# A helical minibinder against a putative pre-16S rRNA nuclease

The binder covers a patch of this putative pre-16S rRNA nuclease where a loop and a short strand lie beside helices. The surface mixes exposed hydrophobic side chains with lysines and arginines, and the 66-residue binder meets it mainly through its second and third helices.

Target sequence: MNIKTYLGFDVGTKRTGVAIANSLTQSAKGISVVTNHKDGSTNFKGFDEIVNAHNVDLFVVGLPFDKDGKEQEMTFIAKSFGRKLTARYKIETVFIDEYLSSSDAKKQLKYNHYHPNANRGTVDKLSAELILQTWLEENL

Starting binder: MTIREQIYELEAQAKELAKRLKSQEGKVIFADFMRIFNNIMKGLIDPEDALTDLQYNVEIIREHAQ

Modelled complex:
Amino acid sequence: MNIKTYLGFDVGTKRTGVAIANSLTQSAKGISVVTNHKDGSTNFKGFDEIVNAHNVDLFVVGLPFDKDGKEQEMTFIAKSFGRKLTARYKIETVFIDEYLSSSDAKKQLKYNHYHPNANRGTVDKLSAELILQTWLEENL
Amino acid sequence: MTIREQIYELEAQAKELAKRLKSQEGKVIFADFMRIFNNIMKGLIDPEDALTDLQYNVEIIREHAQ
Repeated sequence: MNIKTYLGFDVGTKRTGVAIANSLTQSAKGISVVTNHKDGSTNFKGFDEIVNAHNVDLFVVGLPFDKDGKEQEMTFIAKSFGRKLTARYKIETVFIDEYLSSSDAKKQLKYNHYHPNANRGTVDKLSAELILQTWLEENL
Repeated sequence: MTIREQIYELEAQAKELAKRLKSQEGKVIFADFMRIFNNIMKGLIDPEDALTDLQYNVEIIREHAQ
């Protein structure tokens, strides 16, 4: 049996949420938040710890578009982040559009309604979880 | 070469490549490179981790400069 392990990423200006899933359960779970250096450069040691702890087969990176569905600065930063992951770890990266579906909007509304004071780390993990879960549902 | 010497060499390469950038992505990555570089010069970060990130940015910039 060839079980694949996936990591999902919600790239931000200060922090990146990380989620994990495998091909057997196909259920994503947010597991970590990696904080960028203060200048915005990538904290590679933070990602090294996560990637080295798991036998990862694929990276899934969300592409954040603006409110009109257009590419913005963060879209290109997220694409660049994905290229850096592949360059460093020699693992393929795929991208998924973070544009909200009705299902995703309902999950976000339900989360915000029940967790109005949730800390930033919890939100970042859930965002990465949603990105990876969406990819699993569309591709597996 | 020292880490600082390598960072200055990367800046020189990035600036030369930037003269040929046409894509929006390439221009954004060059701007990100210069932001990180300028913050290193202010002493705001550990140059070793930033060196690696800057190296990756230069390779991306190079791809977009052709």

All structures and binding outcomes here are computed, and none has been measured. Each candidate adds mutations to the baseline, the best binder so far.

## Around the target's strand

The first candidate is D32S+R35A+D49Q+D53E. Binder Asp32 touches target Ile77, while Arg35 and Asp49 hydrogen-bond to the target's Asp39 backbone and His37, respectively. Binder Asp53 hydrogen-bonds to target Thr42 and forms a salt bridge with Lys84. Upon these mutations, the complex is predicted to form far less readily. No reliable pose emerges. Glutamate keeps the charge at 53, but its extra length may spoil the hydrogen-bond geometry.

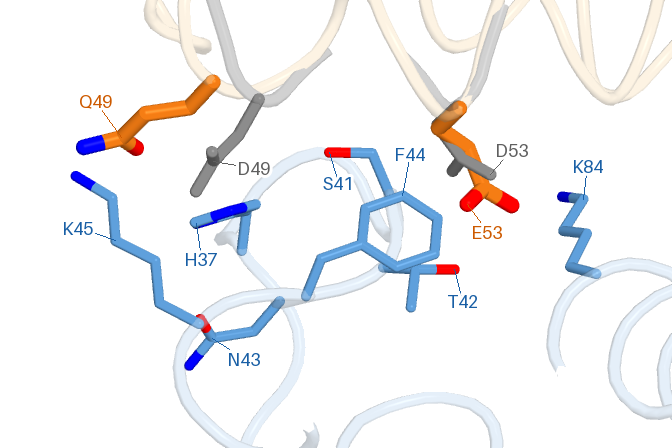
D53E and D49Q overlaid on the baseline pose near target His37, Thr42 and Lys84, with old side chains gray, new ones orange and target residues blue. In every panel, a dashed line is a polar contact in that particular model; only those that persist from model to model count as bonds in the text.

Next comes A12E+D32R+I40A. Of these binder residues, only Asp32 has a steady partner, target Ile77. Against the baseline, the candidate loses on predicted affinity. Its placement is uncertain, so contacts cannot identify the cause.

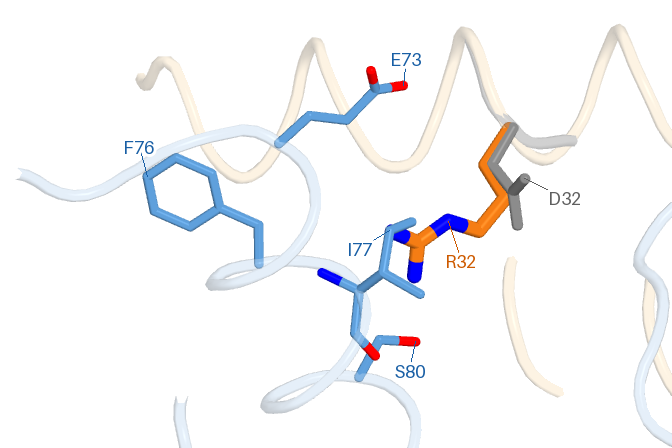
D32R overlaid on the baseline pose near target Phe76 and Ile77.

N39K+T52M+D53Y+N57W replaces binder residues that touch target Asp39, Phe44, Thr42 and Lys84, respectively. The computed result for binding is a large loss, with no dependable pose. Bulky aromatics at 53 and 57 plausibly disrupt the polar bonds to target Lys84.

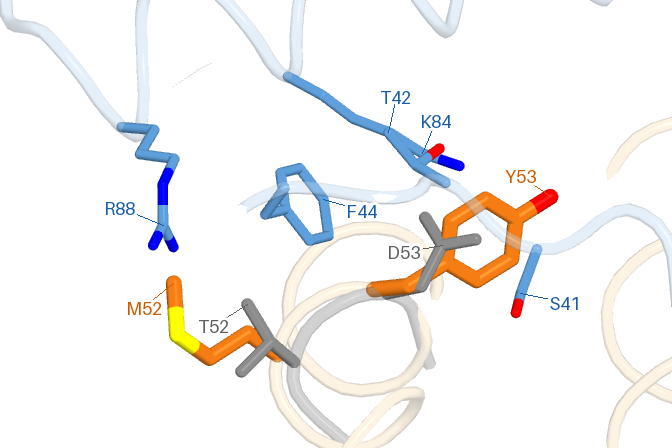
D53Y and T52M overlaid on the baseline pose near target Thr42, Phe44 and Lys84.

D49E+D53A+N57R alters the binder's hydrogen-bond partners for target His37, Thr42 and Lys84. The candidate is predicted to bind far less strongly, and the model cannot place it. Alanine has no side-chain hydrogen bonds to offer, and arginine may repel target Lys84.

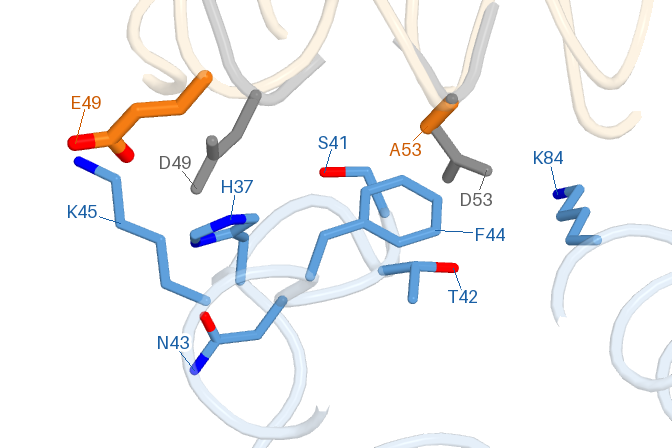
D53A and D49E overlaid on the baseline pose near target His37, Thr42 and Lys84.

## Beside the target's two phenylalanines

In Q24E+L44E+T52E, binder Gln24 starts against target Phe76 and Thr52 against target Phe44, while Leu44 has no stable contact. For predicted binding, the combination is highly beneficial and becomes the baseline. Both phenylalanine contacts persist, and binder Glu52 adds a salt bridge to target Arg88. That bridge may help, as may extra negative charge facing a basic surface, but neither effect is isolated.

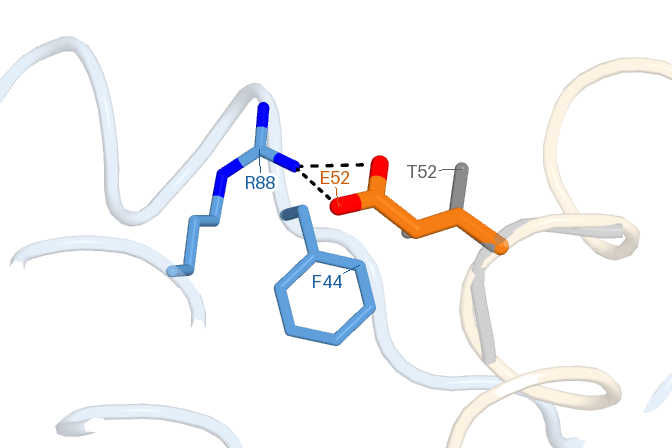
T52E beside target Phe44 and Arg88.

E25L+D49S+D53Y removes acids from the binder: Glu25 lies against target Phe76, Asp49 pairs with target Lys45, and Asp53 with target Lys84. With these mutations, the modelled complex forms much less readily and has no trustworthy pose. Losing the partners of those lysines is a likely cost.

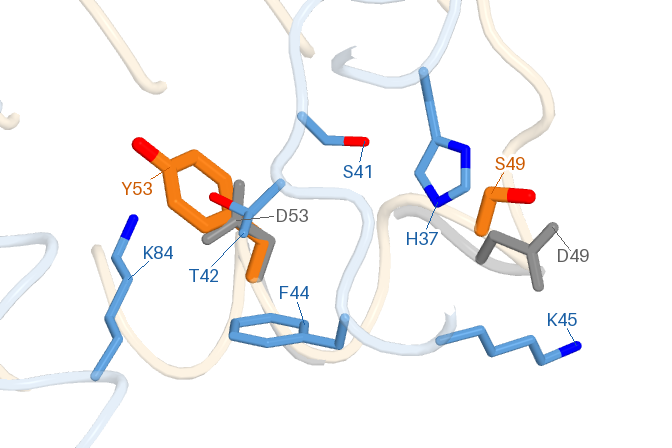
D53Y and D49S overlaid on the baseline pose near target Thr42, Lys45 and Lys84.

I36V+E52I changes binder Ile36, which rests on target Asp39, Gly40 and Ser41, and Glu52, the partner of target Phe44 and Arg88. This candidate loses heavily on predicted affinity. Binder Val36 keeps the same neighbours, and Ile52 still touches target Phe44 but cannot form a salt bridge. The missing bridge or looser packing by valine could contribute.

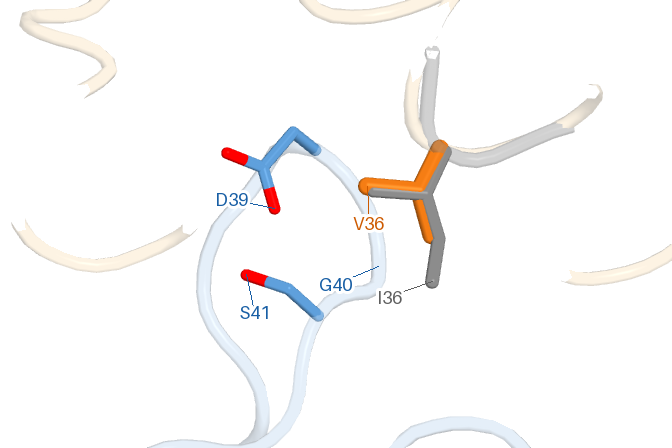
I36V beside target Asp39, Gly40 and Ser41.

## Along the binder's second helix

D32R+I40A revisits binder Asp32, against target Ile77, and Ile40, now touching target Asp39. The predicted result is a gain, and this becomes the baseline. Both contacts remain, and binder Arg32 reaches the backbone of target Gly40 with a hydrogen bond. Elsewhere, binder Asp46 gains a salt bridge to target Lys45, while Val28 loses target Ile77. The same pair fared worse alongside A12E, which may implicate that mutation, although the baseline also differed.

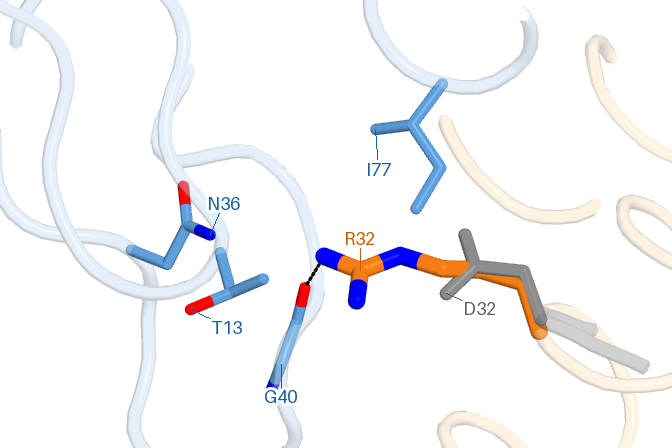
D32R with target Gly40 and Ile77.

E24F+A40Y+D53N replaces binder residues facing target Phe76, Asp39 and the Thr42/Lys84 pair, respectively. The candidate is expected to bind much less strongly, and no settled pose is found. Asparagine nearly matches aspartate in shape, so charge may matter at 53, though the new aromatics could also be responsible.

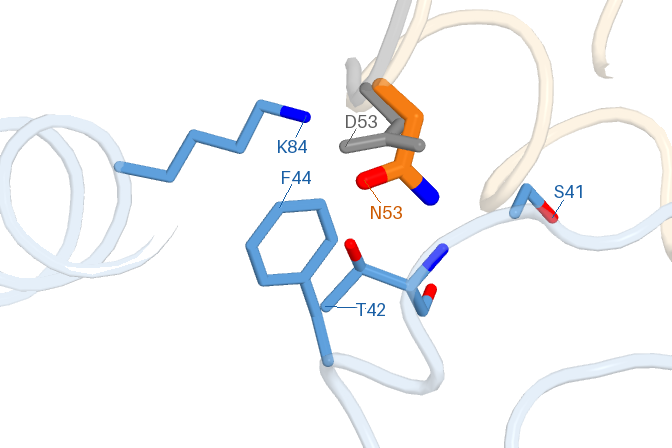
D53N overlaid on the baseline pose near target Thr42 and Lys84.

In E25F+V28I+N39Y+E63M, binder Glu25 and Val28 start against target Phe76, Asn39 touches target Asp39, and Glu63 pairs with target Arg83. For modelled binding, the set is strongly detrimental. Without a credible pose, crowding near target Phe76 and loss of the salt bridge remain only possibilities.

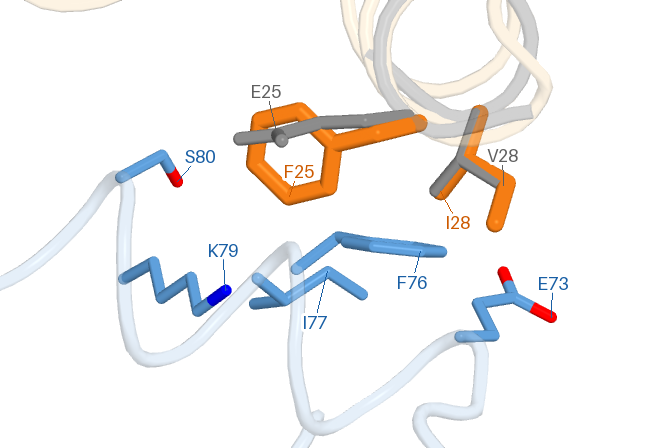
E25F and V28I overlaid on the baseline pose near target Glu73, Phe76 and Ile77.

R35W+E48P+E52D changes binder Arg35, which only grazes target Asp39, and Glu48 and Glu52, which pair with target Lys45 and Arg88. Upon these mutations, the complex is predicted to form far less readily, and its arrangement is unresolved. Proline cannot keep the lysine pairing, and the shorter aspartate may fall short of the arginine.

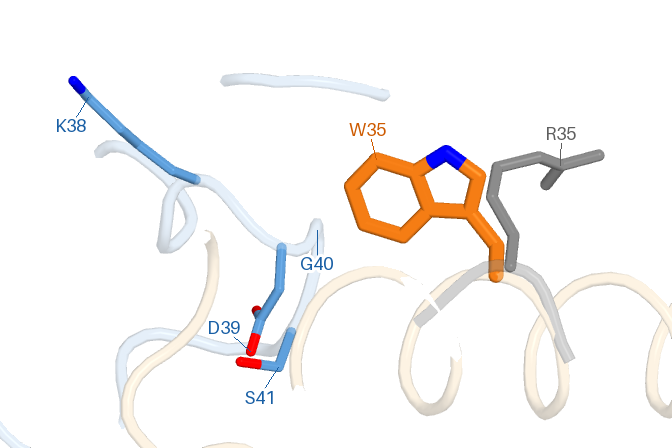
R35W overlaid on the baseline pose near target Lys38, Asp39 and Gly40.

## The binder's loop, third helix and flanks

Next is I45G+P47E+Y56V+H64L. Binder Ile45 touches target Asp39, and Tyr56 spans target Phe44, Lys84 and Ala87; Pro47 and His64 lack steady partners. The candidate wins on predicted affinity and becomes the baseline. Binder Val56 sits against target Arg83 and Lys84, and Gly45 just brushes the target's loop. Binder Glu44 gains target Lys38 and Asp39, and Ile29 gains target Phe76. Smaller side chains may let the binder settle differently, but no single mutation can be credited.

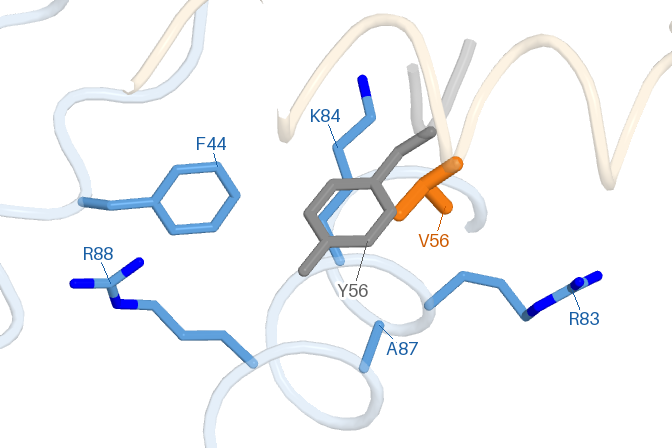
Y56V among target Phe44, Arg83, Lys84 and Ala87.

E52I+V56F changes binder Glu52, against target Phe44 and Arg88, and Val56, against target Arg83 and Lys84. The computed outcome is a large loss in binding, without a reliable pose. Phenylalanine may crowd this arrangement, although earlier baselines accommodated tyrosine there, and the lost salt bridge could add to the cost.

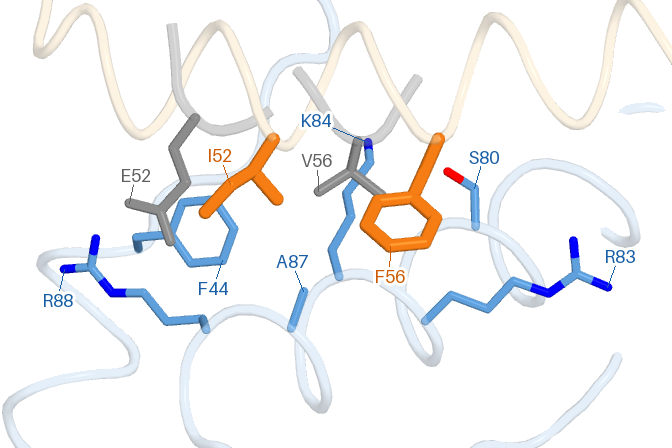
V56F and E52I near target Phe44, Arg83, Lys84 and Arg88.

E44F+N57Y replaces binder Glu44, beside target Lys38 and Asp39, and Asn57, hydrogen-bonded to target Lys84. The candidate is predicted to bind far less strongly and cannot be positioned with confidence. As with tryptophan and arginine, a large residue at 57 may disturb the bond to the lysine.

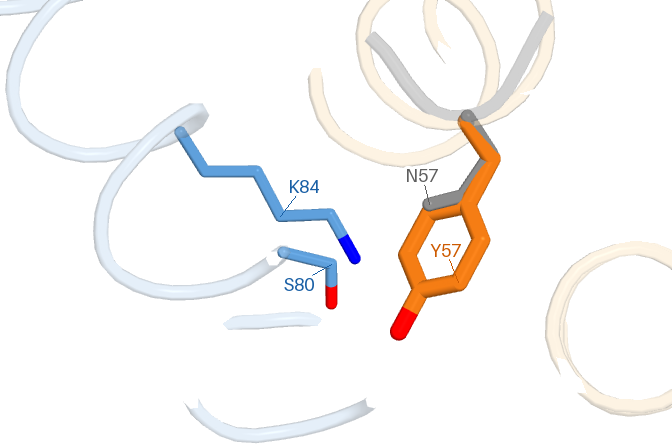
N57Y overlaid on the baseline pose near target Ser80 and Lys84.

In I7M+R32N+E47P+E52I, binder Ile7 and Glu47 have no lasting contacts. Binder Arg32 bonds to target Gly40 but lies near the like-charged Lys84, and Glu52 pairs with target Arg88. For predicted binding, the set is about neutral, so the baseline stays. Binder Asn32 loses the hydrogen bond but also the possible repulsion, Ile52 touches target Phe44 and Arg88, and Val28 regains target Ile77. The salt bridge at 52 thus appears dispensable here, so E52I alone may not explain the earlier losses.

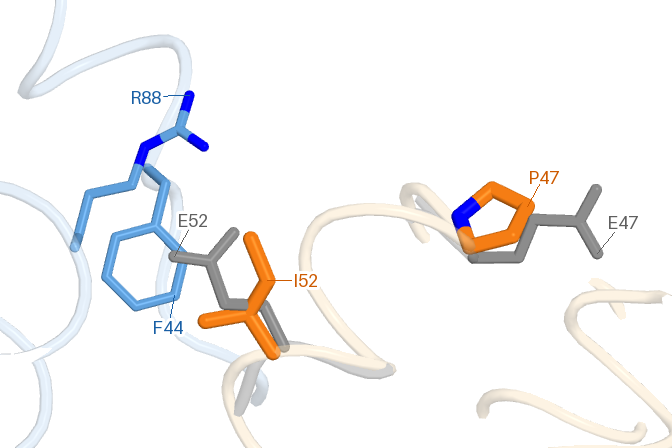
E52I and E47P shown with target Phe44 and Arg88.

E24W+E44M+E59D changes binder Glu24, on target Phe76, Glu44, beside target Lys38 and Asp39, and Glu59, which skims target Arg83. The modelled complex forms much less readily, with no convincing pose. Tryptophan's bulk or the reduced negative charge may be responsible.

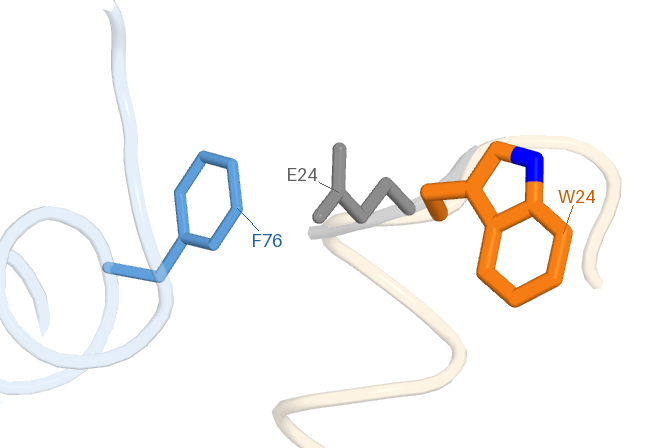
E24W overlaid on the baseline pose near target Phe76.

## What this target wants from a binder

The best design carries Q24E+L44E+T52E, D32R+I40A and I45G+P47E+Y56V+H64L. It has a confidently modelled interface and is predicted to bind far better than the start.

Final binder: MTIREQIYELEAQAKELAKRLKSEEGKVIFARFMRIFNNAMKGEGDEEDALEDLQVNVEIIRELAQ

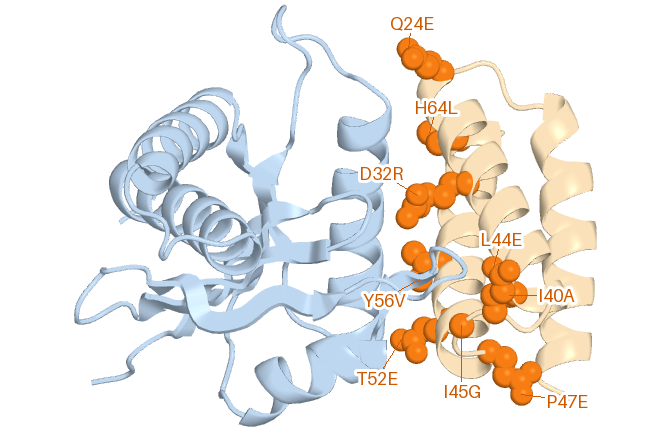
The final complex, with the target pale blue, the binder pale orange and side chains that differ from the start as orange spheres.

The predictions favor a centre of short polar binder residues: Asp53 for target Thr42 and Lys84, Asn57 for target Lys84, and Asp49 for target His37 and Lys45. Every candidate changing these fares far worse, though always with other mutations present.

Around that centre, they favor acids facing the target's positive charges: binder Asp46 and Glu48 for Lys45, Glu63 for Arg83, and Glu52 for Arg88, although isoleucine can serve at 52 in one combination. Modest aliphatic side chains supply the packing, with binder Val28 and Ile29 on target Phe76, Ile36 on target Gly40 and Ser41, and Val56 and Ile60 along target Arg83. Binder position 32 covers target Ile77 with arginine or, in one setting, asparagine.

The predictions argue against stripping out several acids at once or adding large aromatics. Even beside target Phe76, where another ring might seem natural, they favor keeping binder Glu24 and Glu25.